The starting design was a 73-residue helical minibinder, directed against an HNH endonuclease from Peptostreptococcaceae (the target sequence may be a single domain of the protein).

Target: MPKVICKKIGCKKLIEKGINNGYCEEHKEFGQKLKKEAESYRLSNYNSYRRNSKETKFYNSKAWKDPKYGAKIAALTRDNYMCQHCLAKGIINHTNLEVHHIVPLKHDYSLGLELSNLVTLCRSCHKIADDKFKKYKIK

Starting design: SLMKRVILQNLEGIKGENGKLAPLIKFLRDAELTNKDFIRLGMLLQKAQQSRGERKKRIAQQIVDYIEEIRRR

Predicted complex (target, then binder):
């Protein structure tokens, strides 16, 4: 029967391998506490990963990116592949087009595929719209 | 109707590049344009506005040719 030293720093007690996650009976509750803390930390990182994965999953979804039926192509087609903010200024611009969420995706996923929440903008107008939203979202 | 107004305004801005544009702009005011027509005219207009000299004149001719194609439908 192989024996190992208790994992608690400073403990010299010998135990059978695999028992109490490597802690003797005196220190098994310390070992359980460390395991629960590690699990809580890992779960917190998993939840943060899930939020980033949710945005990635949305943009990779067929409902968004399908070249025939996706919401992205529907918005571009409705907007005639032109920046709508440039168009309002009388400027024709179909360069560097992005489909902008008026209410950002992370603020409300239920609006992510709604055409009324999508507008085709060039990169410059998109940045201005993002900056404007940040300035006025408080209050 | 904003898209058509903007297209017509931008065509007026380049009509000096090709004498055939003036009567074709008049034709377009009453024409029914598809989304494909708006996209094609918009792309050509942007290219023309970013161009000078002979390249701009060649693009103006492409615009003329396209509007004449619309008229023949």
């Amino acid at each position: 029967m192989p024996k190992v030293i208790c994992k608690k720093i400073g403990c010299k007690k010998l135990i059978e391998k695999g028992i109490n996650n490597g802690y003797c009976e005196e220190h098994k509750e310390f070992g359980q506490k460390l395991k629960k803390e590690a699990e809580s930390y890992r779960l917190s990182n998993y939840n943060s990963y899930r939020r980033n994965s949710k945005e990635t999953k949305f943009y990779n979804s067929k409902a968004w990116k399908d070249p025939k039926y996706g919401a992205k192509i529907a918005a571009l087609t409705r907007d005639n592949y032109m920046c709508q903010h440039c168009l309002a200024k009388g400027i024709i611009n179909h360069t560097n087009l992005e489909v902008h969420h008026i209410v950002p995706l992370k603020h409300d996923y239920s609006l992510g595929l709604e055409l009324s929440n999508l507008v085709t903008l060039c990169r410059s107008c998109h940045k201005i719209a993002d900056d404007k939203f940040k300035k006025y979202k408080i209050k | 109707s904003l898209m058509k107004r903007v297209i017509l305004q931008n065509l007026e801005g380049i009509k000096g590049e090709n004498g055939k544009l003036a009567p074709l702009i008049k034709f377009l005011r009453d024409a029914e344009l598809t989304n494909k027509d708006f996209i094609r005219l918009g792309m050509l207009l942007q290219k023309a506005q970013q161009s000078r000299g002979e390249r701009k004149k060649r693009i103006a001719q492409q615009i003329v040719d396209y509007i004449e194609e619309i008229r023949r439908r």

All structures here were modeled, so every effect on binding is a prediction rather than a measurement.

The binder lay across a mostly loop-built surface of the target. From binder helix 1, L2, M3 and V6 gathered around target L87, while N10 touched target I92 and hydrogen-bonded to the backbone of G90. From helix 3, I39 met target N80 and Y81, M43 met H94, L45 met I92, and Q46 hydrogen-bonded to N93, T95 and the H94 backbone. Each mutant was made from the best design so far, called the parent sequence.

## Mutant 1: M43L/Q46T

Binder M43 had rested on target H94, and Q46 had bonded along N93 to T95. Where M43L/Q46T was made, predicted affinity slipped. No reliable pose emerged. Threonine may have been too short to replace glutamine's bonds, but the edits were not separated.

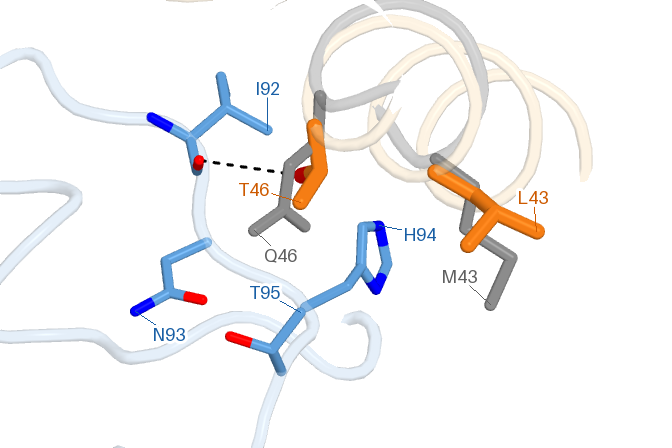
M43L/Q46T near target N93, H94 and T95, with old side chains gray, new ones orange and target residues blue. Only one of the repeated predictions is pictured each time, with dashes for its possible hydrogen bonds; the text follows the consensus of the predictions, so the two can differ.

## Mutant 2: M3A

Binder M3 had lain against target N80, M82 and L87. The predicted outcome of M3A was a gain in binding. Alanine only grazed those residues, and binder N35 gained a hydrogen bond to target N80. Removing a long, flexible side chain perhaps let the binder settle more comfortably. M3A was carried forward.

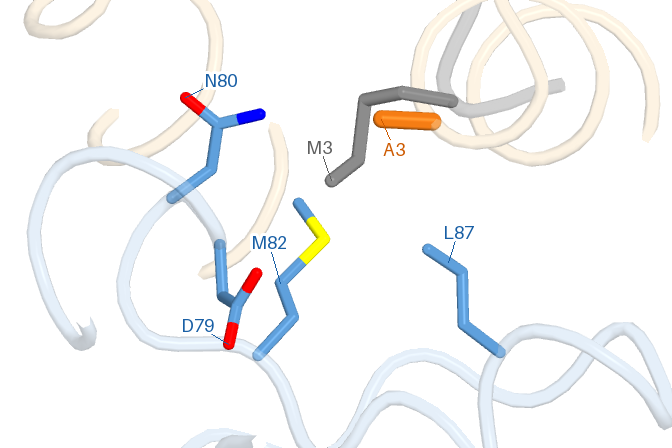
M3A near target N80, M82 and L87.

## Mutant 3: I39F/Q46K

Binder I39 had touched target N80 and Y81, while Q46 had bonded to T95 and the H94 backbone. Judged against the parent sequence, the I39F/Q46K mutant's modeled hold was looser. Its placement was uncertain. Phenylalanine may have been too bulky, or lysine a poor substitute for an amide that both donates and accepts hydrogen bonds.

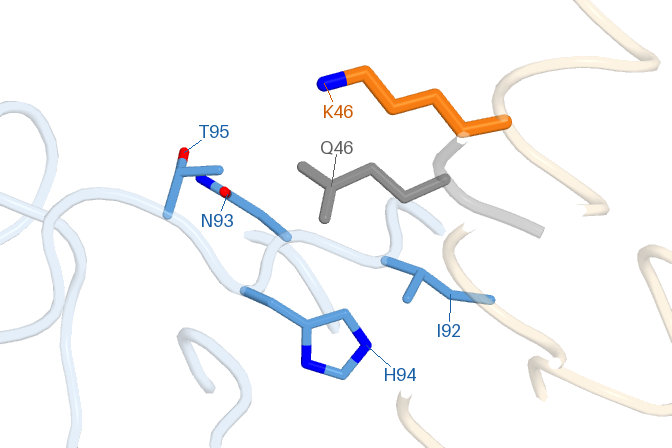
Q46K near target N93, H94 and T95.

## Mutant 4: N10H/I39P

In the parent sequence, binder N10 touched target I92, and I39 touched N80 and Y81. When N10H/I39P was modeled, the complex was greatly stabilized. H10 kept the I92 contact and hydrogen-bonded to the target G90 backbone. P39 rested on N80 alone, and binder N35 lost its bonds to target T77 and N80. Histidine may have reached the loop better, and proline may have suited the start of helix 3, though this pair could not apportion the credit. Both edits were kept.

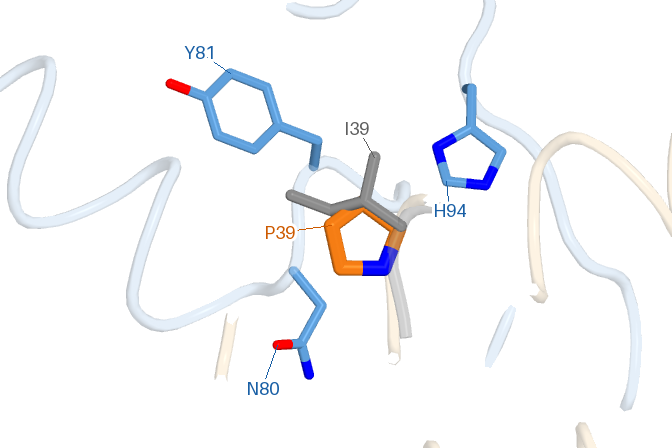
I39P near target N80, Y81 and H94.

## Mutant 5: P39T/G42Y

Binder P39 had rested on target N80, and G42 had just brushed M82, I92 and H94. The P39T/G42Y mutant was predicted to perform far worse than the parent sequence. It found no dependable pose. Tyrosine probably could not fit where glycine approached the target, although losing proline may also have mattered.

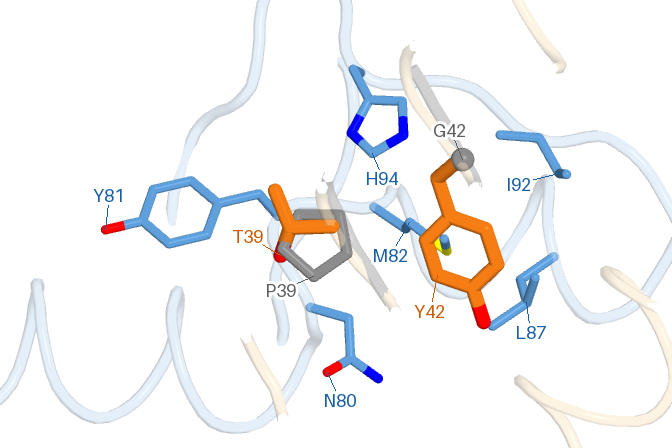
P39T/G42Y, laid onto the earlier design's pose, near target N80, M82, I92 and H94.

## Mutant 6: M43R/L45I

The backbone of binder M43 had bonded to target H94, and L45 had leaned on I92. With M43R/L45I, predicted affinity fell sharply. Both contacts survived and R43 also lay against H94, but binder Q46 lost its bond to the H94 backbone. One or both edits may have displaced this nearby glutamine.

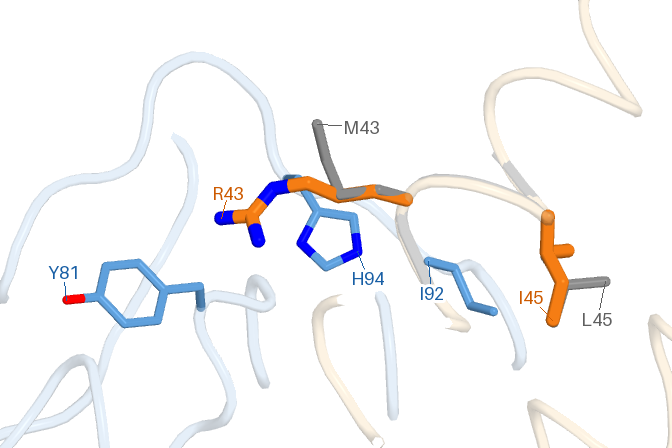
M43R/L45I near target Y81, I92 and H94.

## Mutant 7: L2N/L45F

Binder L2 had covered target L87, and L45 had covered I92. The computed outcome of L2N/L45F was a large loss of binding. The pose was too uncertain to assign contacts. Polar asparagine was plausibly a poor partner for leucine, and phenylalanine may have crowded I92.

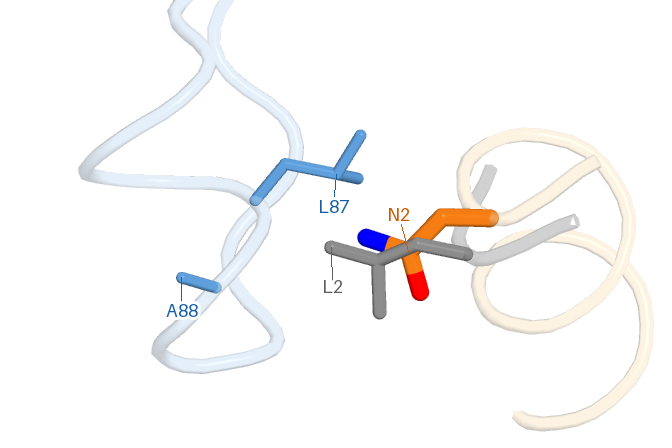
L2N near target L87 and A88.

## Mutant 8: L45I

L45I alone replaced the binder leucine touching target I92. Compared with the parent sequence, the mutant's predicted hold was looser. I45 still touched I92, so the contacts did not explain the loss. Isoleucine branches closer to the backbone and may have suited the helix less well.

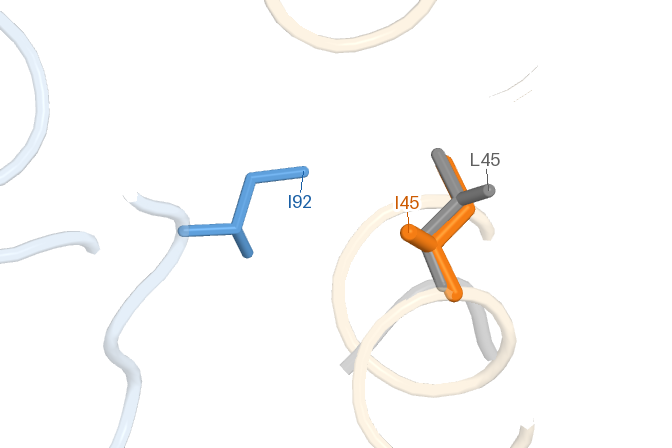
L45I beside target I92.

## Mutant 9: P39I

P39I restored the original residue where binder proline had touched target N80. When it was modeled, the complex was destabilized. Yet I39 touched both N80 and Y81, and binder N35 and Q46 regained hydrogen bonds to target N80 and N93, respectively. Proline's advantage was thus isolated but not explained by contacts, and perhaps lay in shaping the backbone.

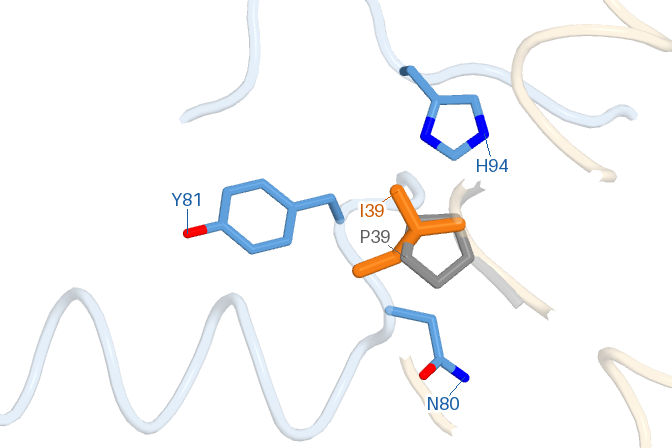
P39I near target N80, Y81 and H94.

## Mutant 10: L2V/Q46G

Binder L2 had met target L87, and Q46 had bonded to T95 and the H94 backbone. In the prediction, L2V/Q46G performed far worse than the parent sequence. No trustworthy arrangement was found. Valine has less reach, while glycine offers no side-chain bonds and tends to weaken helices, so either could have contributed.

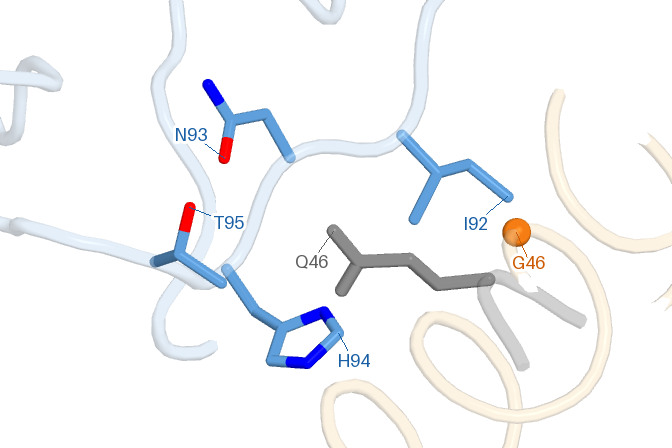
Q46G near target N93, H94 and T95.

## Mutant 11: M43R/Y66R

Binder M43 had bonded to target H94 through its backbone, whereas Y66, on helix 4, had no consistent target contact. Where M43R/Y66R was made, predicted affinity climbed. R43 kept the bond and also lay against H94, while R66 found no steady partner. The added contact may have helped, but M43R had not rescued L45I in mutant 6, and an indirect effect of R66 remained possible. Both edits entered the parent sequence.

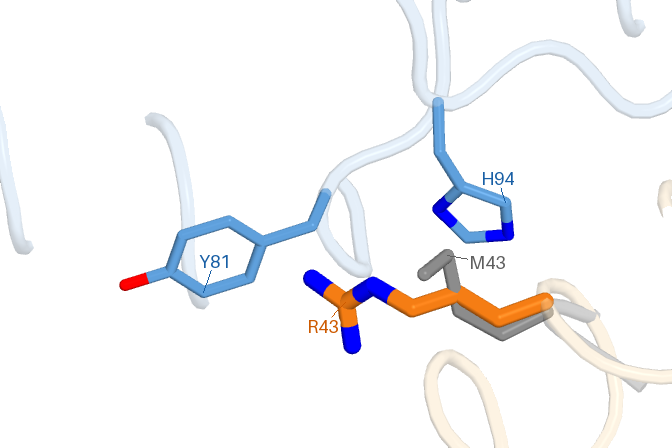
M43R near target Y81 and H94.

## Mutant 12: L45I

Binder L45, still against target I92, was changed to isoleucine in the new parent sequence. The predicted outcome was a large loss of binding. The I92 contact persisted, but binder Q46 lost its bond to the H94 backbone, as in mutant 6. Binder P39 moved from target N80 to Y81, and A3 met M82, suggesting that altered branching had shifted the whole interface.

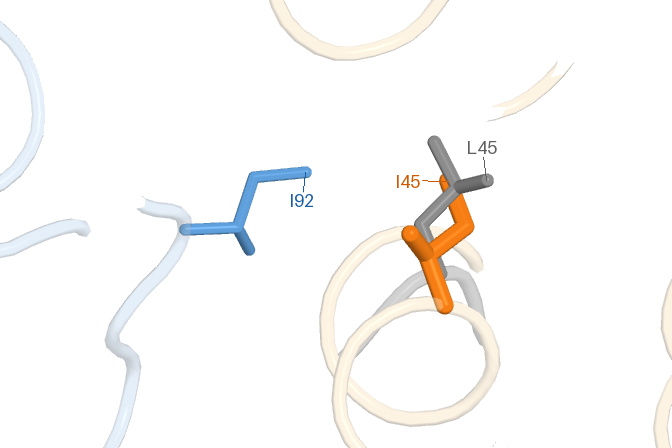
L45I next to target I92.

## Mutant 13: N35R

Binder N35, in a loop, had touched target T77. Judged against the parent sequence, the N35R mutant's modeled hold was neither firmer nor looser. Arginine also touched T77, suggesting a tolerant edge of the interface. The edit was not kept.

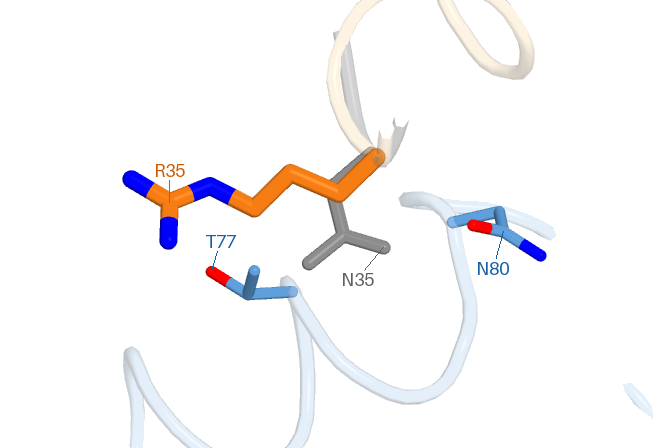
N35R near target T77 and N80.

## Mutant 14: P39Y/Q46H

Binder P39 had touched target N80, and Q46 had bonded to the H94 backbone. When P39Y/Q46H was modeled, the complex was strongly destabilized. The binder could not be placed with confidence. Losing proline's rigidity, glutamine's bonding geometry or both may have been responsible.

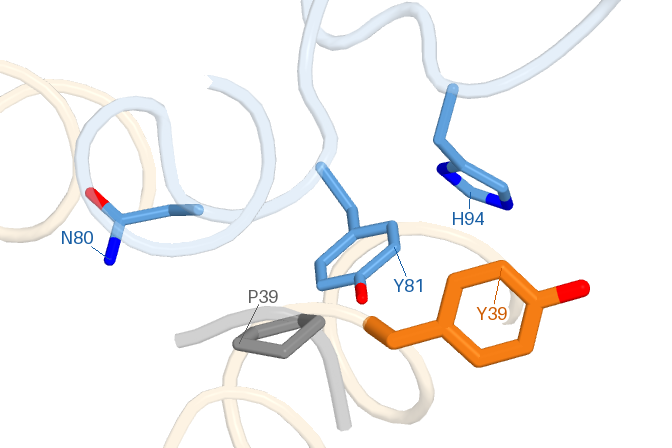
P39Y near target N80, Y81 and H94.

## Mutant 15: G42E

Binder G42 had made only glancing contact with target M82, I92 and H94. The G42E mutant was predicted to perform far worse than the parent sequence. As with mutant 5, no clear pose resulted. The likeliest reading was that this spot lacked room for a large side chain, and burying a charge would have added to the cost.

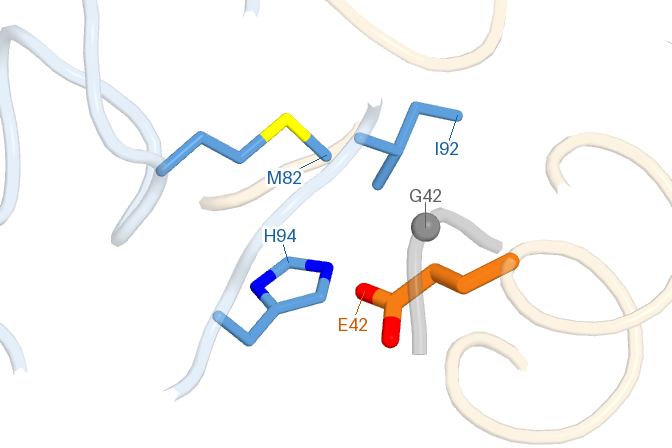
G42E near target M82, I92 and H94.

## Mutant 16: F38Y/R43K

Binder F38 had lain against target N80, and R43 against H94. With F38Y/R43K, predicted affinity was preserved. Both contacts remained, as did the backbone bond to H94, presumably because each replacement resembled its predecessor. The parent sequence was retained.

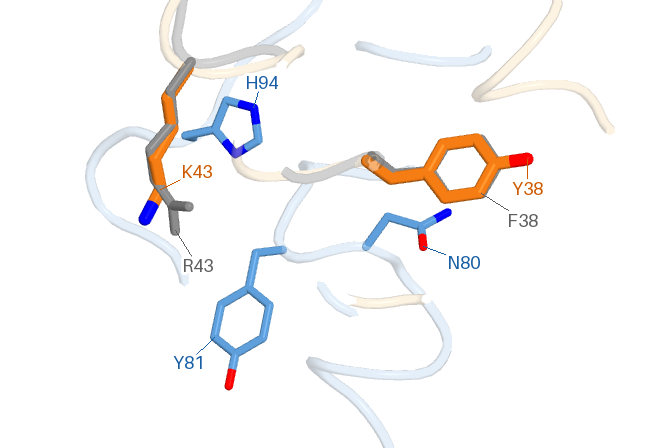
F38Y/R43K near target N80, Y81 and H94.

## Mutant 17: F38R/Q46Y

Binder F38 had touched target N80, and Q46 had held the H94 backbone. The computed outcome of F38R/Q46Y was a loss of binding. R38 touched and hydrogen-bonded to N80, while Y46 rested on target I92 and T95 without the backbone bond. The new contacts apparently did not repay what was given up.

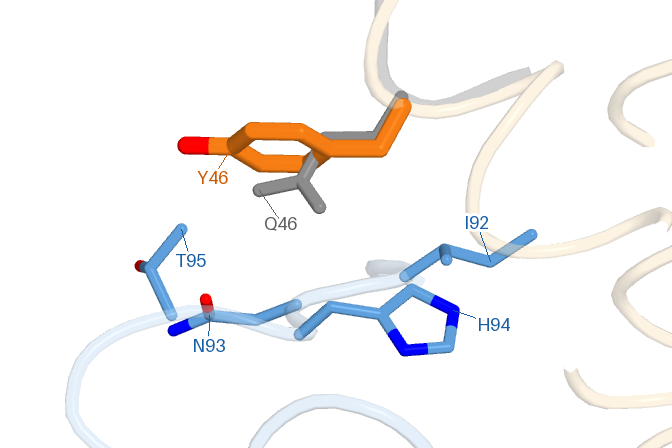
Q46Y near target I92, H94 and T95.

## Mutant 18: F38Y/Q46I

F38Y/Q46I replaced the same binder partners of target N80 and H94. Beside the parent sequence, this mutant's predicted hold was far looser. Y38 touched target N80 and M82, but I46 touched only I92. Binder positions 43 and 46 both lost their bonds to H94, and P39 slid from target N80 to Y81. Because F38Y had been tolerated in mutant 16, Q46I was the likelier cause.

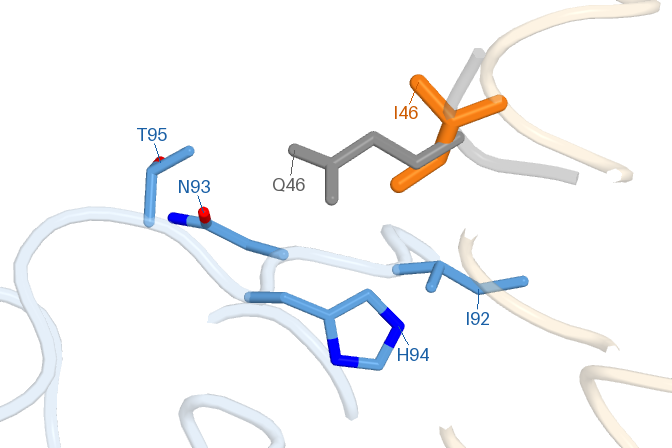
Q46I near target I92, H94 and T95.

## The final design

The best design was mutant 11, which carried M3A/N10H/I39P/M43R/Y66R and was predicted, with a confidently modeled interface, to bind far better than the starting design.

Final sequence: SLAKRVILQHLEGIKGENGKLAPLIKFLRDAELTNKDFPRLGRLLQKAQQSRGERKKRIAQQIVDRIEEIRRR

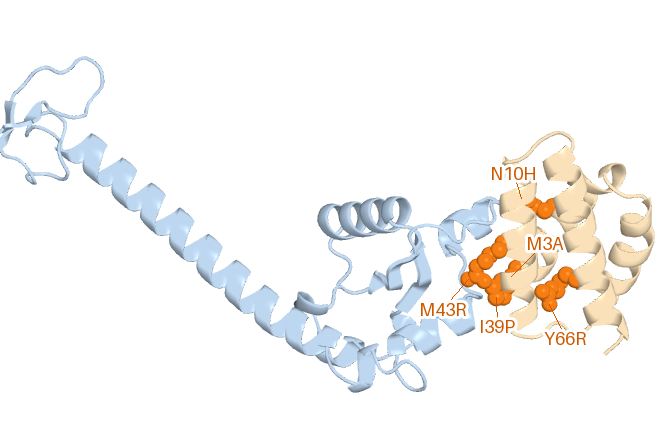
The final complex, with the target pale blue, the binder pale orange and side chains that differ from the start as orange spheres.

The predictions favored a binder that covered target L87, I92 and M82 with aliphatic side chains (L2, V6, I7 and L45) and hydrogen-bonded to the target's loop backbone, through H10 to G90 and Q46 to H94. They preferred alanine to methionine at binder position 3, and proline to isoleucine at 39. They accepted a long basic residue at 43 against target H94, an aromatic ring at 38 against N80, and asparagine or arginine at 35. The separate contributions of H10, R43 and R66 remained unresolved.

The predictions argued against bulk or charge at binder G42, and against even isoleucine in place of L45. Every mutant that replaced Q46 or L2 also fared worse, though each carried a second edit. Extra contacts were not enough in themselves: the models favored a close, uncrowded fit that kept the hydrogen bonds to target H94.